# Minibinder mutations against 6-carboxy-5,6,7,8-tetrahydropterin synthase

The target is bacterial 6-carboxy-5,6,7,8-tetrahydropterin synthase.

Target sequence: MFEIEIDRSFSAAHQLRGYNGDCCKLHGHNYKITVTVRSSELDEIGIALDFKKLKAELDALLAEYDHSNLSELADFQAVNPTSENLARTIYRKISEKMNGGTIRVHRVRVGESDHSAVTYFED

Starting binder sequence: GEEEELEEEFPDDDEAAIRTREAFVREAERMLRAGEGGPDDPDEREQLRRIVQSFKDRIARFWRLMRYRRRRNQ

This is the structural model for those sequences.
Amino acid sequence: MFEIEIDRSFSAAHQLRGYNGDCCKLHGHNYKITVTVRSSELDEIGIALDFKKLKAELDALLAEYDHSNLSELADFQAVNPTSENLARTIYRKISEKMNGGTIRVHRVRVGESDHSAVTYFED
Amino acid sequence: GEEEELEEEFPDDDEAAIRTREAFVREAERMLRAGEGGPDDPDEREQLRRIVQSFKDRIARFWRLMRYRRRRNQ
Repeated sequence: MFEIEIDRSFSAAHQLRGYNGDCCKLHGHNYKITVTVRSSELDEIGIALDFKKLKAELDALLAEYDHSNLSELADFQAVNPTSENLARTIYRKISEKMNGGTIRVHRVRVGESDHSAVTYFED
Repeated sequence: GEEEELEEEFPDDDEAAIRTREAFVREAERMLRAGEGGPDDPDEREQLRRIVQSFKDRIARFWRLMRYRRRRNQ
């Protein structure tokens, strides 16, 4: 079994909706996104997954979030753009693009700072 | 290379998206004034200020690119 990992970054802002108004304040983050993919097989030249393909699909996905107010995006109208919801949303979207054969997205980590991150995975 | 900085640097960017970012920047800068809607913590305020500056830089780069493309289409 191989695990393939890439990191990408984007910058965005959000205002989290709360009934108390406590989470309404505008915050900005440089997010670090780490995607881990598992594969059980190698191709004829010994590659489990082409990093360029994974990078391209993740970049296309994150282009919608980069330099945006996440709270105004369609993806975050029914749920707040918390790191938890961001991790789960990215996980599901990148899985839809990448999963197939022996390739499976394993986990997505959303780092909102050097000292705090949320990882989402599904069994 | 360097030509990439002048071309297709903003996939999915169009004028409507840039106008939305401009509106966001105006509102974010209003919130940063005198504690209005921005974070109270000084470090969080500085981080937000840096992010807003990044938005402004992205907006300026788009308009420079649009002016370049209009000149090249003449």

Every structure and binding verdict here comes from computation, not from experiment.

## The edge around target residues Lys25 to Asn30

What does E44P, in the binder's third helix, do to the starting design?

Predicted affinity decreases sharply. Binder Glu44 only grazes target His27, yet with proline in its place the binder cannot be placed reliably on the target. Proline lacks a backbone amide hydrogen and restricts the chain, so the likely cause is a disturbed helix. The starting design remains the parent sequence, the best so far and the basis for the next mutant.

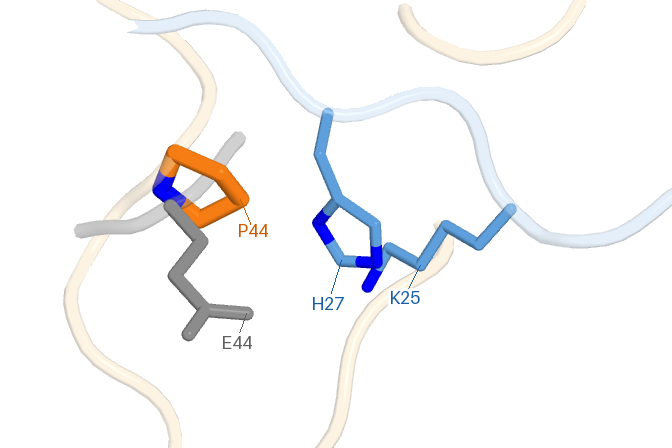
E44P is shown near target Lys25 and His27, with the old side chain gray, the new one orange and target residues blue. These views use one predicted model apiece and draw its polar contacts as dashes; the discussion ignores those that don't recur across predictions.

How does the pair Q47Y and I51L, both in the third helix, compare with the parent sequence?

It ranks lower and is dropped. Binder Gln47 skims target Gly28, His29 and Asn30, whereas Tyr47 rests against the first two and hydrogen-bonds to the Asn30 backbone. Binder Leu51 keeps isoleucine's contact with target Gly28 but trades His29 for Ser11 and Ala12. These contacts do not explain the decline, and neither mutation can be blamed alone.

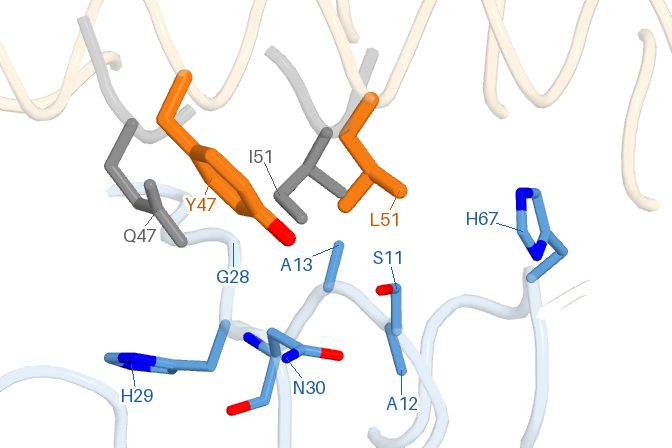
I51L and Q47Y are shown with target Ser11, Ala12, Gly28, His29 and Asn30.

What happens when A28F in the second helix accompanies S54T in the third?

This mutant is a poorer predicted binder. Where binder Ala28 hardly reaches target Leu26, Phe28 covers Ala13, Leu26 and Asn69. Binder Phe24 loses Ala13 and Leu26 and meets target Glu72 instead, suggesting that the two rings compete for one patch. Binder Thr54 also lacks serine's hydrogen bond to target His67, so either mutation could be responsible.

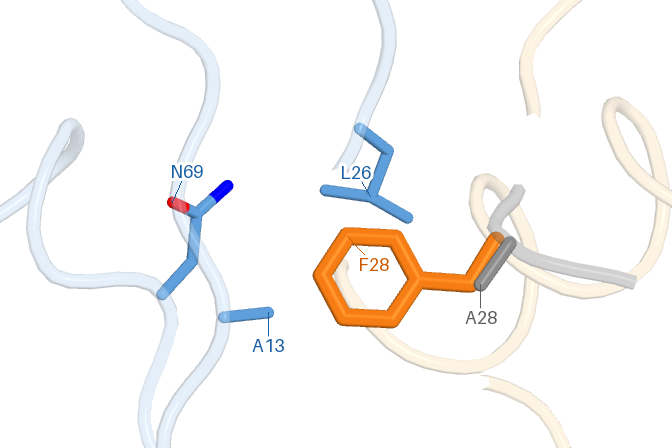
A28F is shown with target Ala13, Leu26 and Asn69.

How do the loop mutations D13I and G38V fare together?

Predicted affinity increases greatly, and both enter the parent sequence. Binder position 13 has no lasting target contact before or after, while Val38 adds only a light touch on target Leu26 to glycine's on Lys25. Elsewhere, binder Gln47 gains packing and a hydrogen bond at target Gly28, and binder Arg21 shifts its packing from target His67 to Ser68. Binder Ile51 loses target His29, and binder Ser54 loses its bond to His67. Valine may steady a flexible loop, but the contacts do not account for so large a gain.

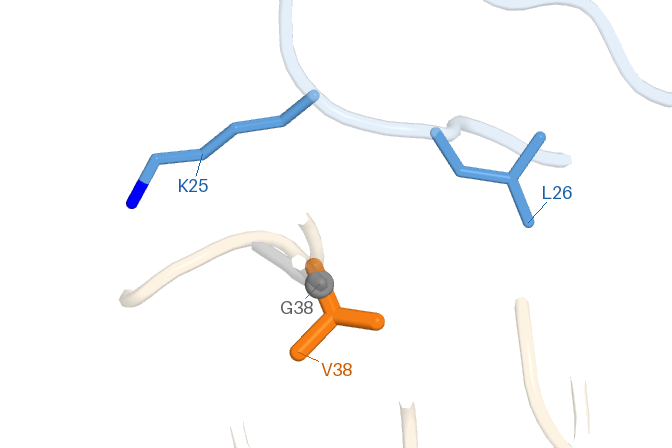
G38V is shown beside target Lys25 and Leu26.

What is the effect of I51S in the third helix?

It is predicted to be harmless, but brings no gain, so isoleucine stays. Binder Ile51 sits against target Gly28, while the smaller serine only brushes Ser11, Gly28 and His29. Binder Gln47 loses its hold on Gly28 as binder Ser54 regains its hydrogen bond to target His67. A large hydrophobic side chain appears dispensable at position 51.

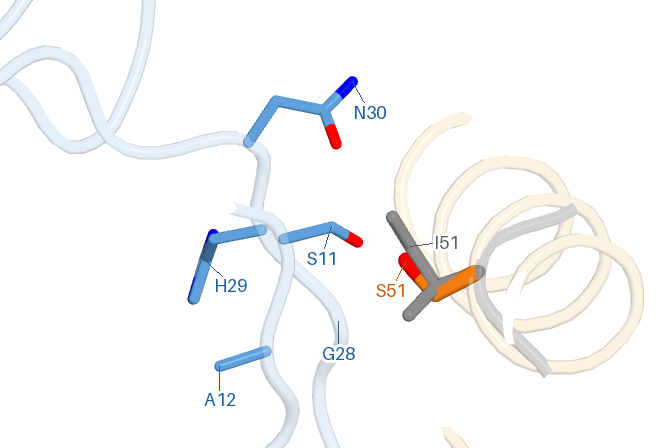
I51S is shown with target Ser11, Ala12, Gly28, His29 and Asn30.

Where does a mutant with F24N in the second helix and P39V in the following loop rank?

It ranks far lower. The ring of binder Phe24 lies against target Ala13, Leu26 and Asn69, whereas the small, polar asparagine makes only glancing contact with Asn69 and Glu72. Binder Val39 preserves proline's packing against target His27 and adds a main-chain hydrogen bond with Leu26. Loss of the ring is therefore the likelier cause, although the pair does not isolate it.

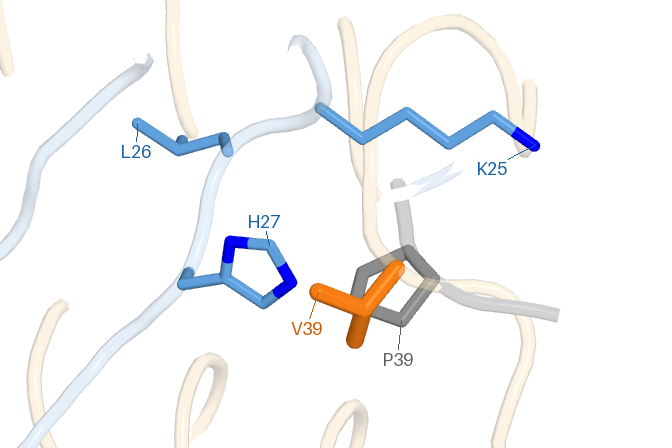
P39V is shown with target Lys25, Leu26 and His27.

## Target His67 and the Lys25 flank

What follows from R58Y in the third helix?

The mutant is superior by the score, and Tyr58 is carried forward. Both arginine and tyrosine lean on target His67, but an aromatic ring may fit the flat imidazole better than a flexible, charged chain. Binder Arg21 also moves its packing from target Ser68 to His67 and gains hydrogen bonds to the backbones of Ala63 and Asp66, so part of the benefit may be indirect.

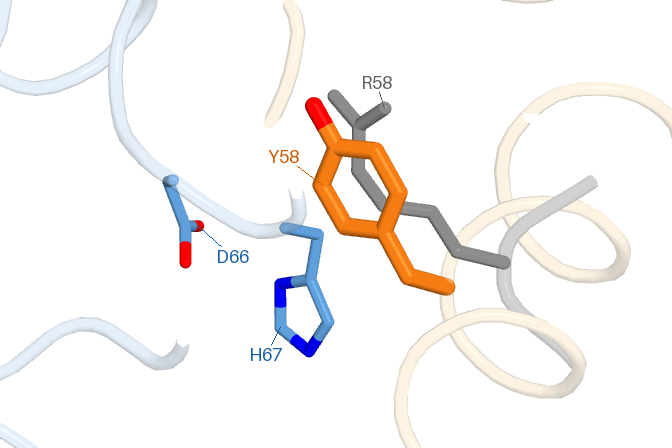
R58Y is shown with target Asp66 and His67.

How does the design respond to the loop mutation D40W?

Predicted affinity is essentially unchanged, and the parent sequence keeps aspartate. Binder Asp40 forms a salt bridge with target Lys25, which tryptophan merely brushes. The backbone of binder Ser54 meanwhile gains a hydrogen bond to target His67. The salt bridge seems to contribute little, as is common when water competes for the charges.

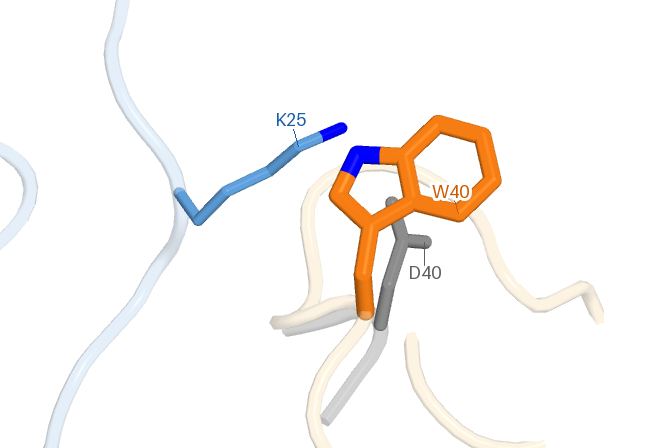
D40W is shown beside target Lys25.

What do the neighbouring second-helix mutations T20R and R21M do?

Together they are predicted to be harmful. Binder Arg21 hydrogen-bonds to the backbones of target Ala63, Glu64, Asp66 and His67. Methionine still lies against His67, but its side chain cannot donate those bonds, which plausibly explains the decline. The new binder Arg20 does not take over, and loses even threonine's faint contact with target Glu72. Binder Asp40 also comes close to the like-charged target Asp22.

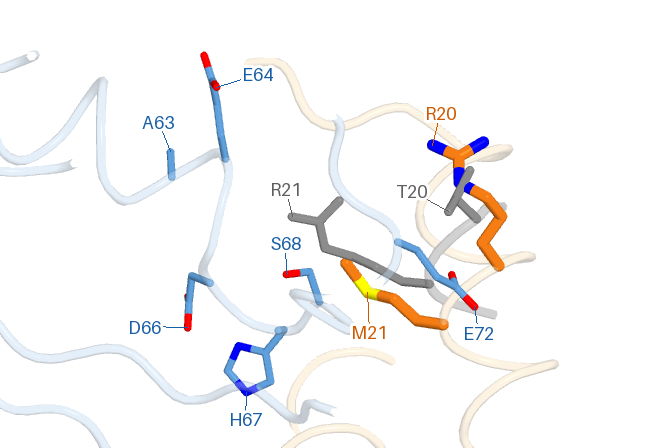
R21M and T20R are shown with target Ala63, Glu64, Asp66, His67, Ser68 and Glu72.

How does Y58F compare with the parent sequence?

It ranks about level, and tyrosine is retained. Binder Phe58 meets target His67 just as Tyr58 does. Because this mutation removes only the hydroxyl group, it points to the ring as the useful part of the side chain.

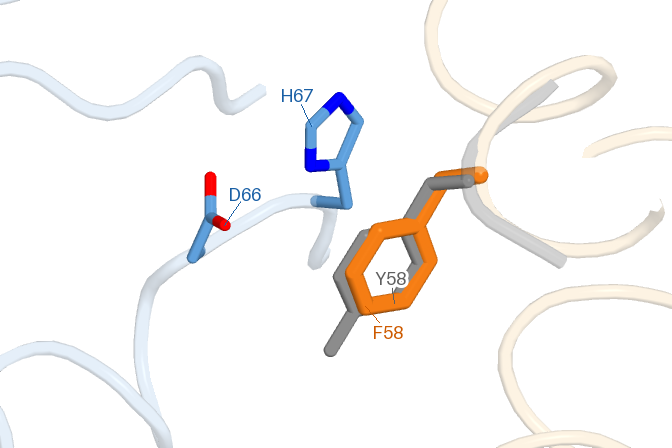
Y58F is shown with target Asp66 and His67.

What comes of combining F55T and Y58R in the third helix?

The result is inferior by the score. Binder Phe55 spans target Ala12, His67 and Ser68, but the shorter threonine reaches only His67. Binder Arg58 has no stable contact to replace tyrosine's with His67, and binder Phe24 slides from target Leu26 toward His67 and Ser68. Since Y58R undoes an earlier gain, the separate cost of F55T is uncertain.

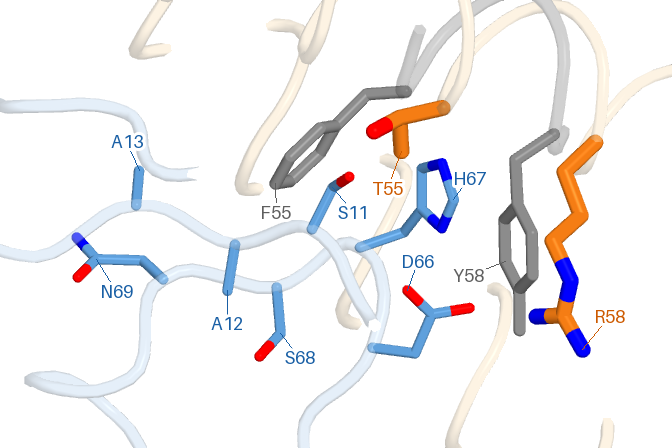
F55T and Y58R are shown with target Ala12, Asp66, His67 and Ser68.

How does R21K in the second helix fare alongside L48V in the third?

The pair is predicted to be harmless, though it is not adopted. Binder Lys21 keeps arginine's hydrogen bonds to the backbones of target Asp66 and His67, gives up those to Ala63 and Glu64, and adds one to Ser68. Binder Val48 contacts target Leu26 as leucine does. Each replacement apparently preserves the chemistry that matters: a long, positive donor at 21 and a hydrophobic side chain at 48.

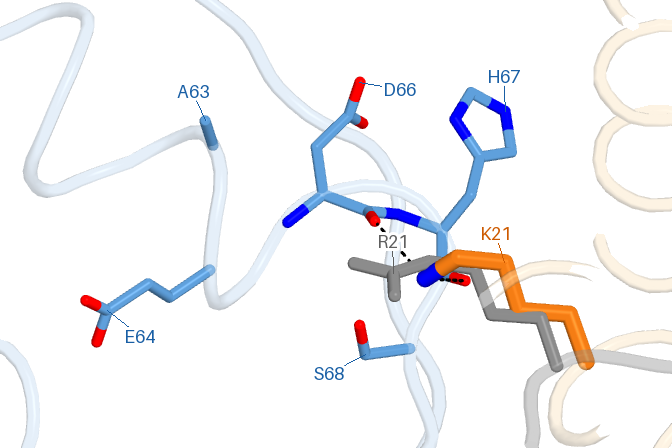
R21K is shown with target Ala63, Glu64, Asp66, His67 and Ser68.

## Target Leu26 and the neighbouring strands

What is the outcome of V38D in the loop together with E44Y in the third helix?

This is a much poorer predicted binder, even though both positions make closer contact than before. Binder Asp38 presses against target Lys25, while binder Tyr44 lies along Lys25, Leu26 and His27 and hydrogen-bonds to the Leu26 backbone. However, binder Gly37 loses its main-chain bond with Leu26, and binder Pro39 leaves His27, suggesting that the new side chains displace the loop. Farther away, binder Arg21 stops packing against target His67, and binder Glu9 nears the like-charged target Asp66.

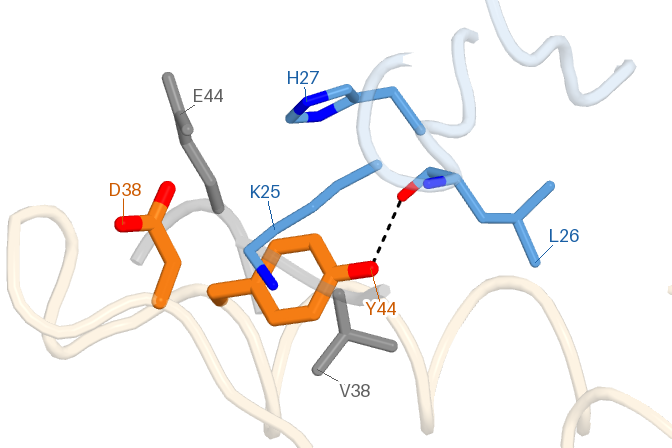
E44Y and V38D are shown with target Lys25, Leu26 and His27.

What happens when the third helix carries L48D and I51K?

Predicted affinity decreases steeply. Binder Asp48 remains against target Leu26, placing a charge where leucine offers a hydrophobic match. Binder Lys51 keeps target Gly28, loses His29 and hydrogen-bonds to Ser11 and Asn30. In the binder loop, Gly37, Pro39 and Asp40 lose their respective links to target Leu26, His27 and Lys25. The new bonds probably cannot repay the cost of burying charge and loosening the loop.

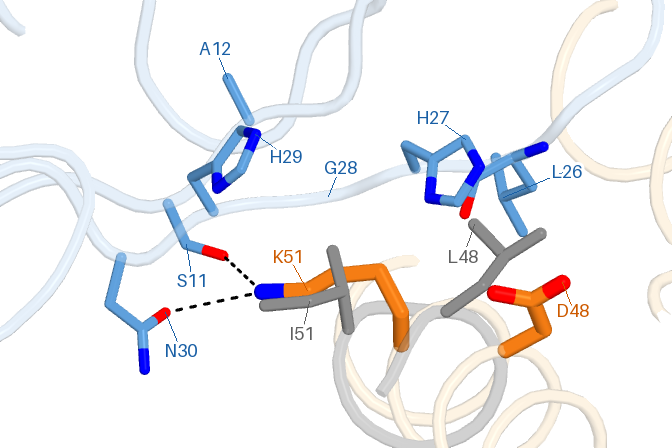
I51K and L48D are shown with target Ser11, Leu26, His27, Gly28, His29 and Asn30.

How does I51E perform alone?

It ranks lower than the parent sequence. Binder Glu51 retains isoleucine's contacts with target Gly28 and His29, reaches Asn30, and hydrogen-bonds to Ser11 and the Asn30 backbone. Binder Arg21, however, loses its bonds to target Ala63 and Glu64. Because serine is tolerated at 51, the trouble is probably the cost of stripping water from a charged group, more than polarity itself.

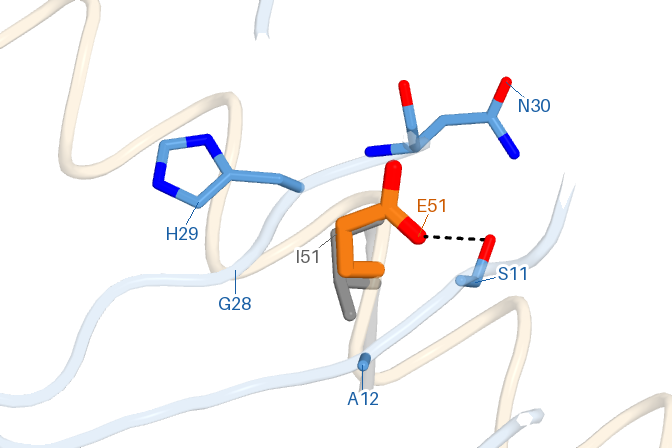
I51E is shown with target Ser11, Ala12, Gly28, His29 and Asn30.

What results from the loop mutation I13L with F24M in the second helix?

The combination is predicted to be harmful. Binder Leu13 loses the slight contact that Ile13 now makes with target Ala63. Binder Met24 keeps target Asn69 and picks up Ser68, but leaves the Ala13 and Leu26 patch that phenylalanine covers. Hydrophobicity without the ring's shape may be insufficient at 24, although I13L could share the blame.

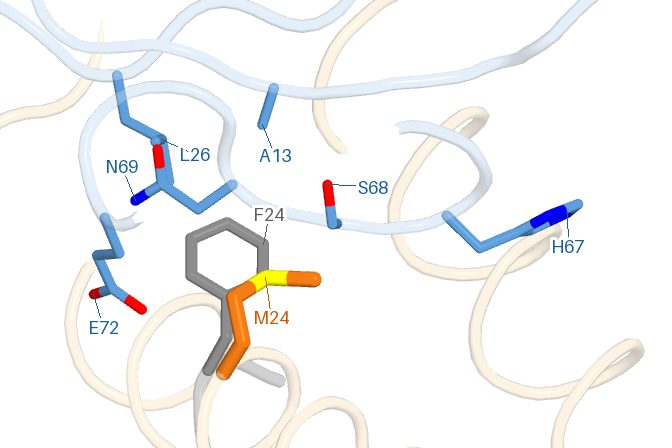
F24M is shown with target Ala13, Leu26, Ser68 and Asn69.

Where does the mutant combining V38R and L48D stand?

It is far inferior by the score. Binder Arg38 grazes target Lys25 but lacks valine's touch on Leu26. Binder Asp48 exchanges leucine's packing against Leu26 for a hydrogen bond to the target Gly28 backbone. Binder Met31, Pro39 and Ile51 also lose target Leu26, His27 and His29, respectively. Every mutant with a charge at 38 or 48 ranks far lower, suggesting a nonpolar preference, though each carries a second mutation.

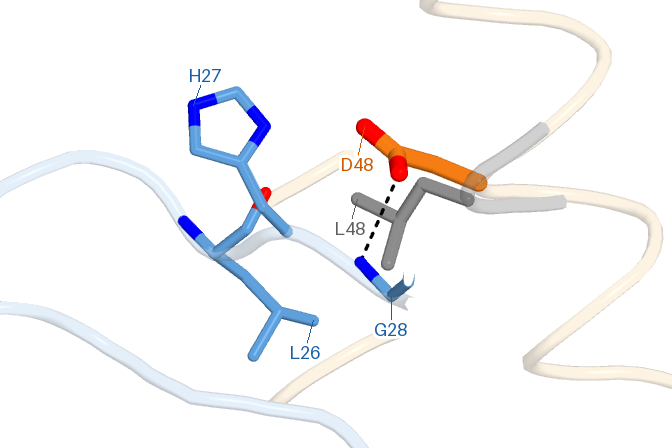
L48D is shown with target Leu26, His27 and Gly28.

## The target helix at Asp59 to Glu64 and the loop beyond it

What do D12Y in a loop and T20P in the second helix do together?

They give a better predicted binder, and both join the parent sequence. Binder Asp12 has no persistent partner, whereas Tyr12 lies across target Asp59, Ala60 and Ala63. Small alanines leave room for a ring, and removing a negative charge near Asp59 may also help. Binder Pro20, like threonine, only skims target Glu72. The contacts point toward tyrosine, but proline could contribute through backbone shape.

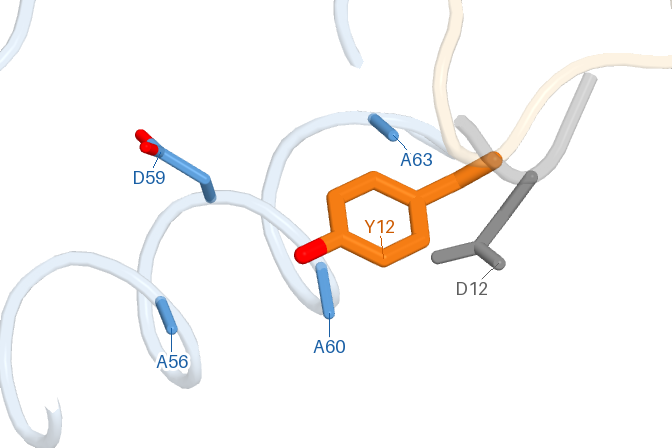
D12Y is shown with target Ala56, Asp59, Ala60 and Ala63.

How does R21N in the second helix fare with S54H in the third?

Predicted affinity decreases greatly, and neither mutation is kept. Binder Arg21 bonds to target Ser68 and the backbones of Ala63, Glu64, Asp66 and His67, but the shorter asparagine retains only the His67 bond. Binder His54 replaces serine's hydrogen bond to His67 with faint contacts there and at target Asn30, and binder Tyr12 loses target Asp59. Reduced reach at 21 is a plausible cause, though the bulkier histidine may add to it.

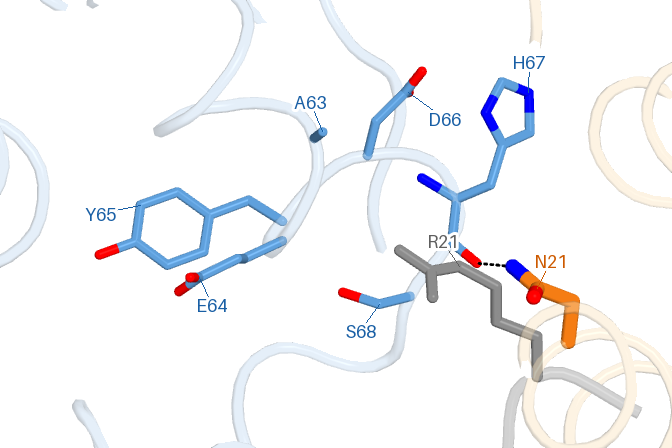
R21N is shown with target Ala63, Glu64, Tyr65, Asp66, His67 and Ser68.

## The whole interface

The best design overall carries D12Y, D13I, T20P, G38V and R58Y. It ranks far higher than the start, and its interface is predicted with confidence.

Final binder sequence: GEEEELEEEFPYIDEAAIRPREAFVREAERMLRAGEGVPDDPDEREQLRRIVQSFKDYIARFWRLMRYRRRRNQ

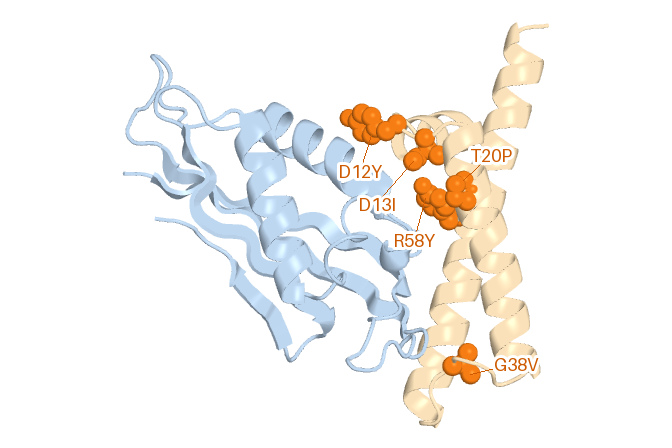
The final complex is shown with the target pale blue, the binder pale orange and the side chains that differ from the start as orange spheres.

Around target His67, the predictions favor a long, positive hydrogen-bond donor at binder position 21, either arginine or lysine, and an aromatic ring at 58, either tyrosine or phenylalanine. Binder Phe55 packs alongside them. On the adjoining target helix, binder Tyr12 and Ile13 extend the interface, though each arrives with another mutation.

Around target Leu26, the predictions favor a nonpolar group of binder residues: Phe24, Met31, and leucine or valine at 48. They also favor a binder loop, with valine at 38, that keeps Gly37 bonded to target Leu26 and Pro39 against target His27. The binder's Asp40 salt bridge and the bulk of Ile51 appear optional.

The predictions argue against proline at binder position 44 and charge at 51. Less directly, through paired mutations, they disfavor charge at 38 or 48, losing the ring at 24, a competing ring at 28, and a short or nonpolar side chain at 21. Above all, they favor keeping the existing hold on target Leu26 and His67 over adding contacts that displace it.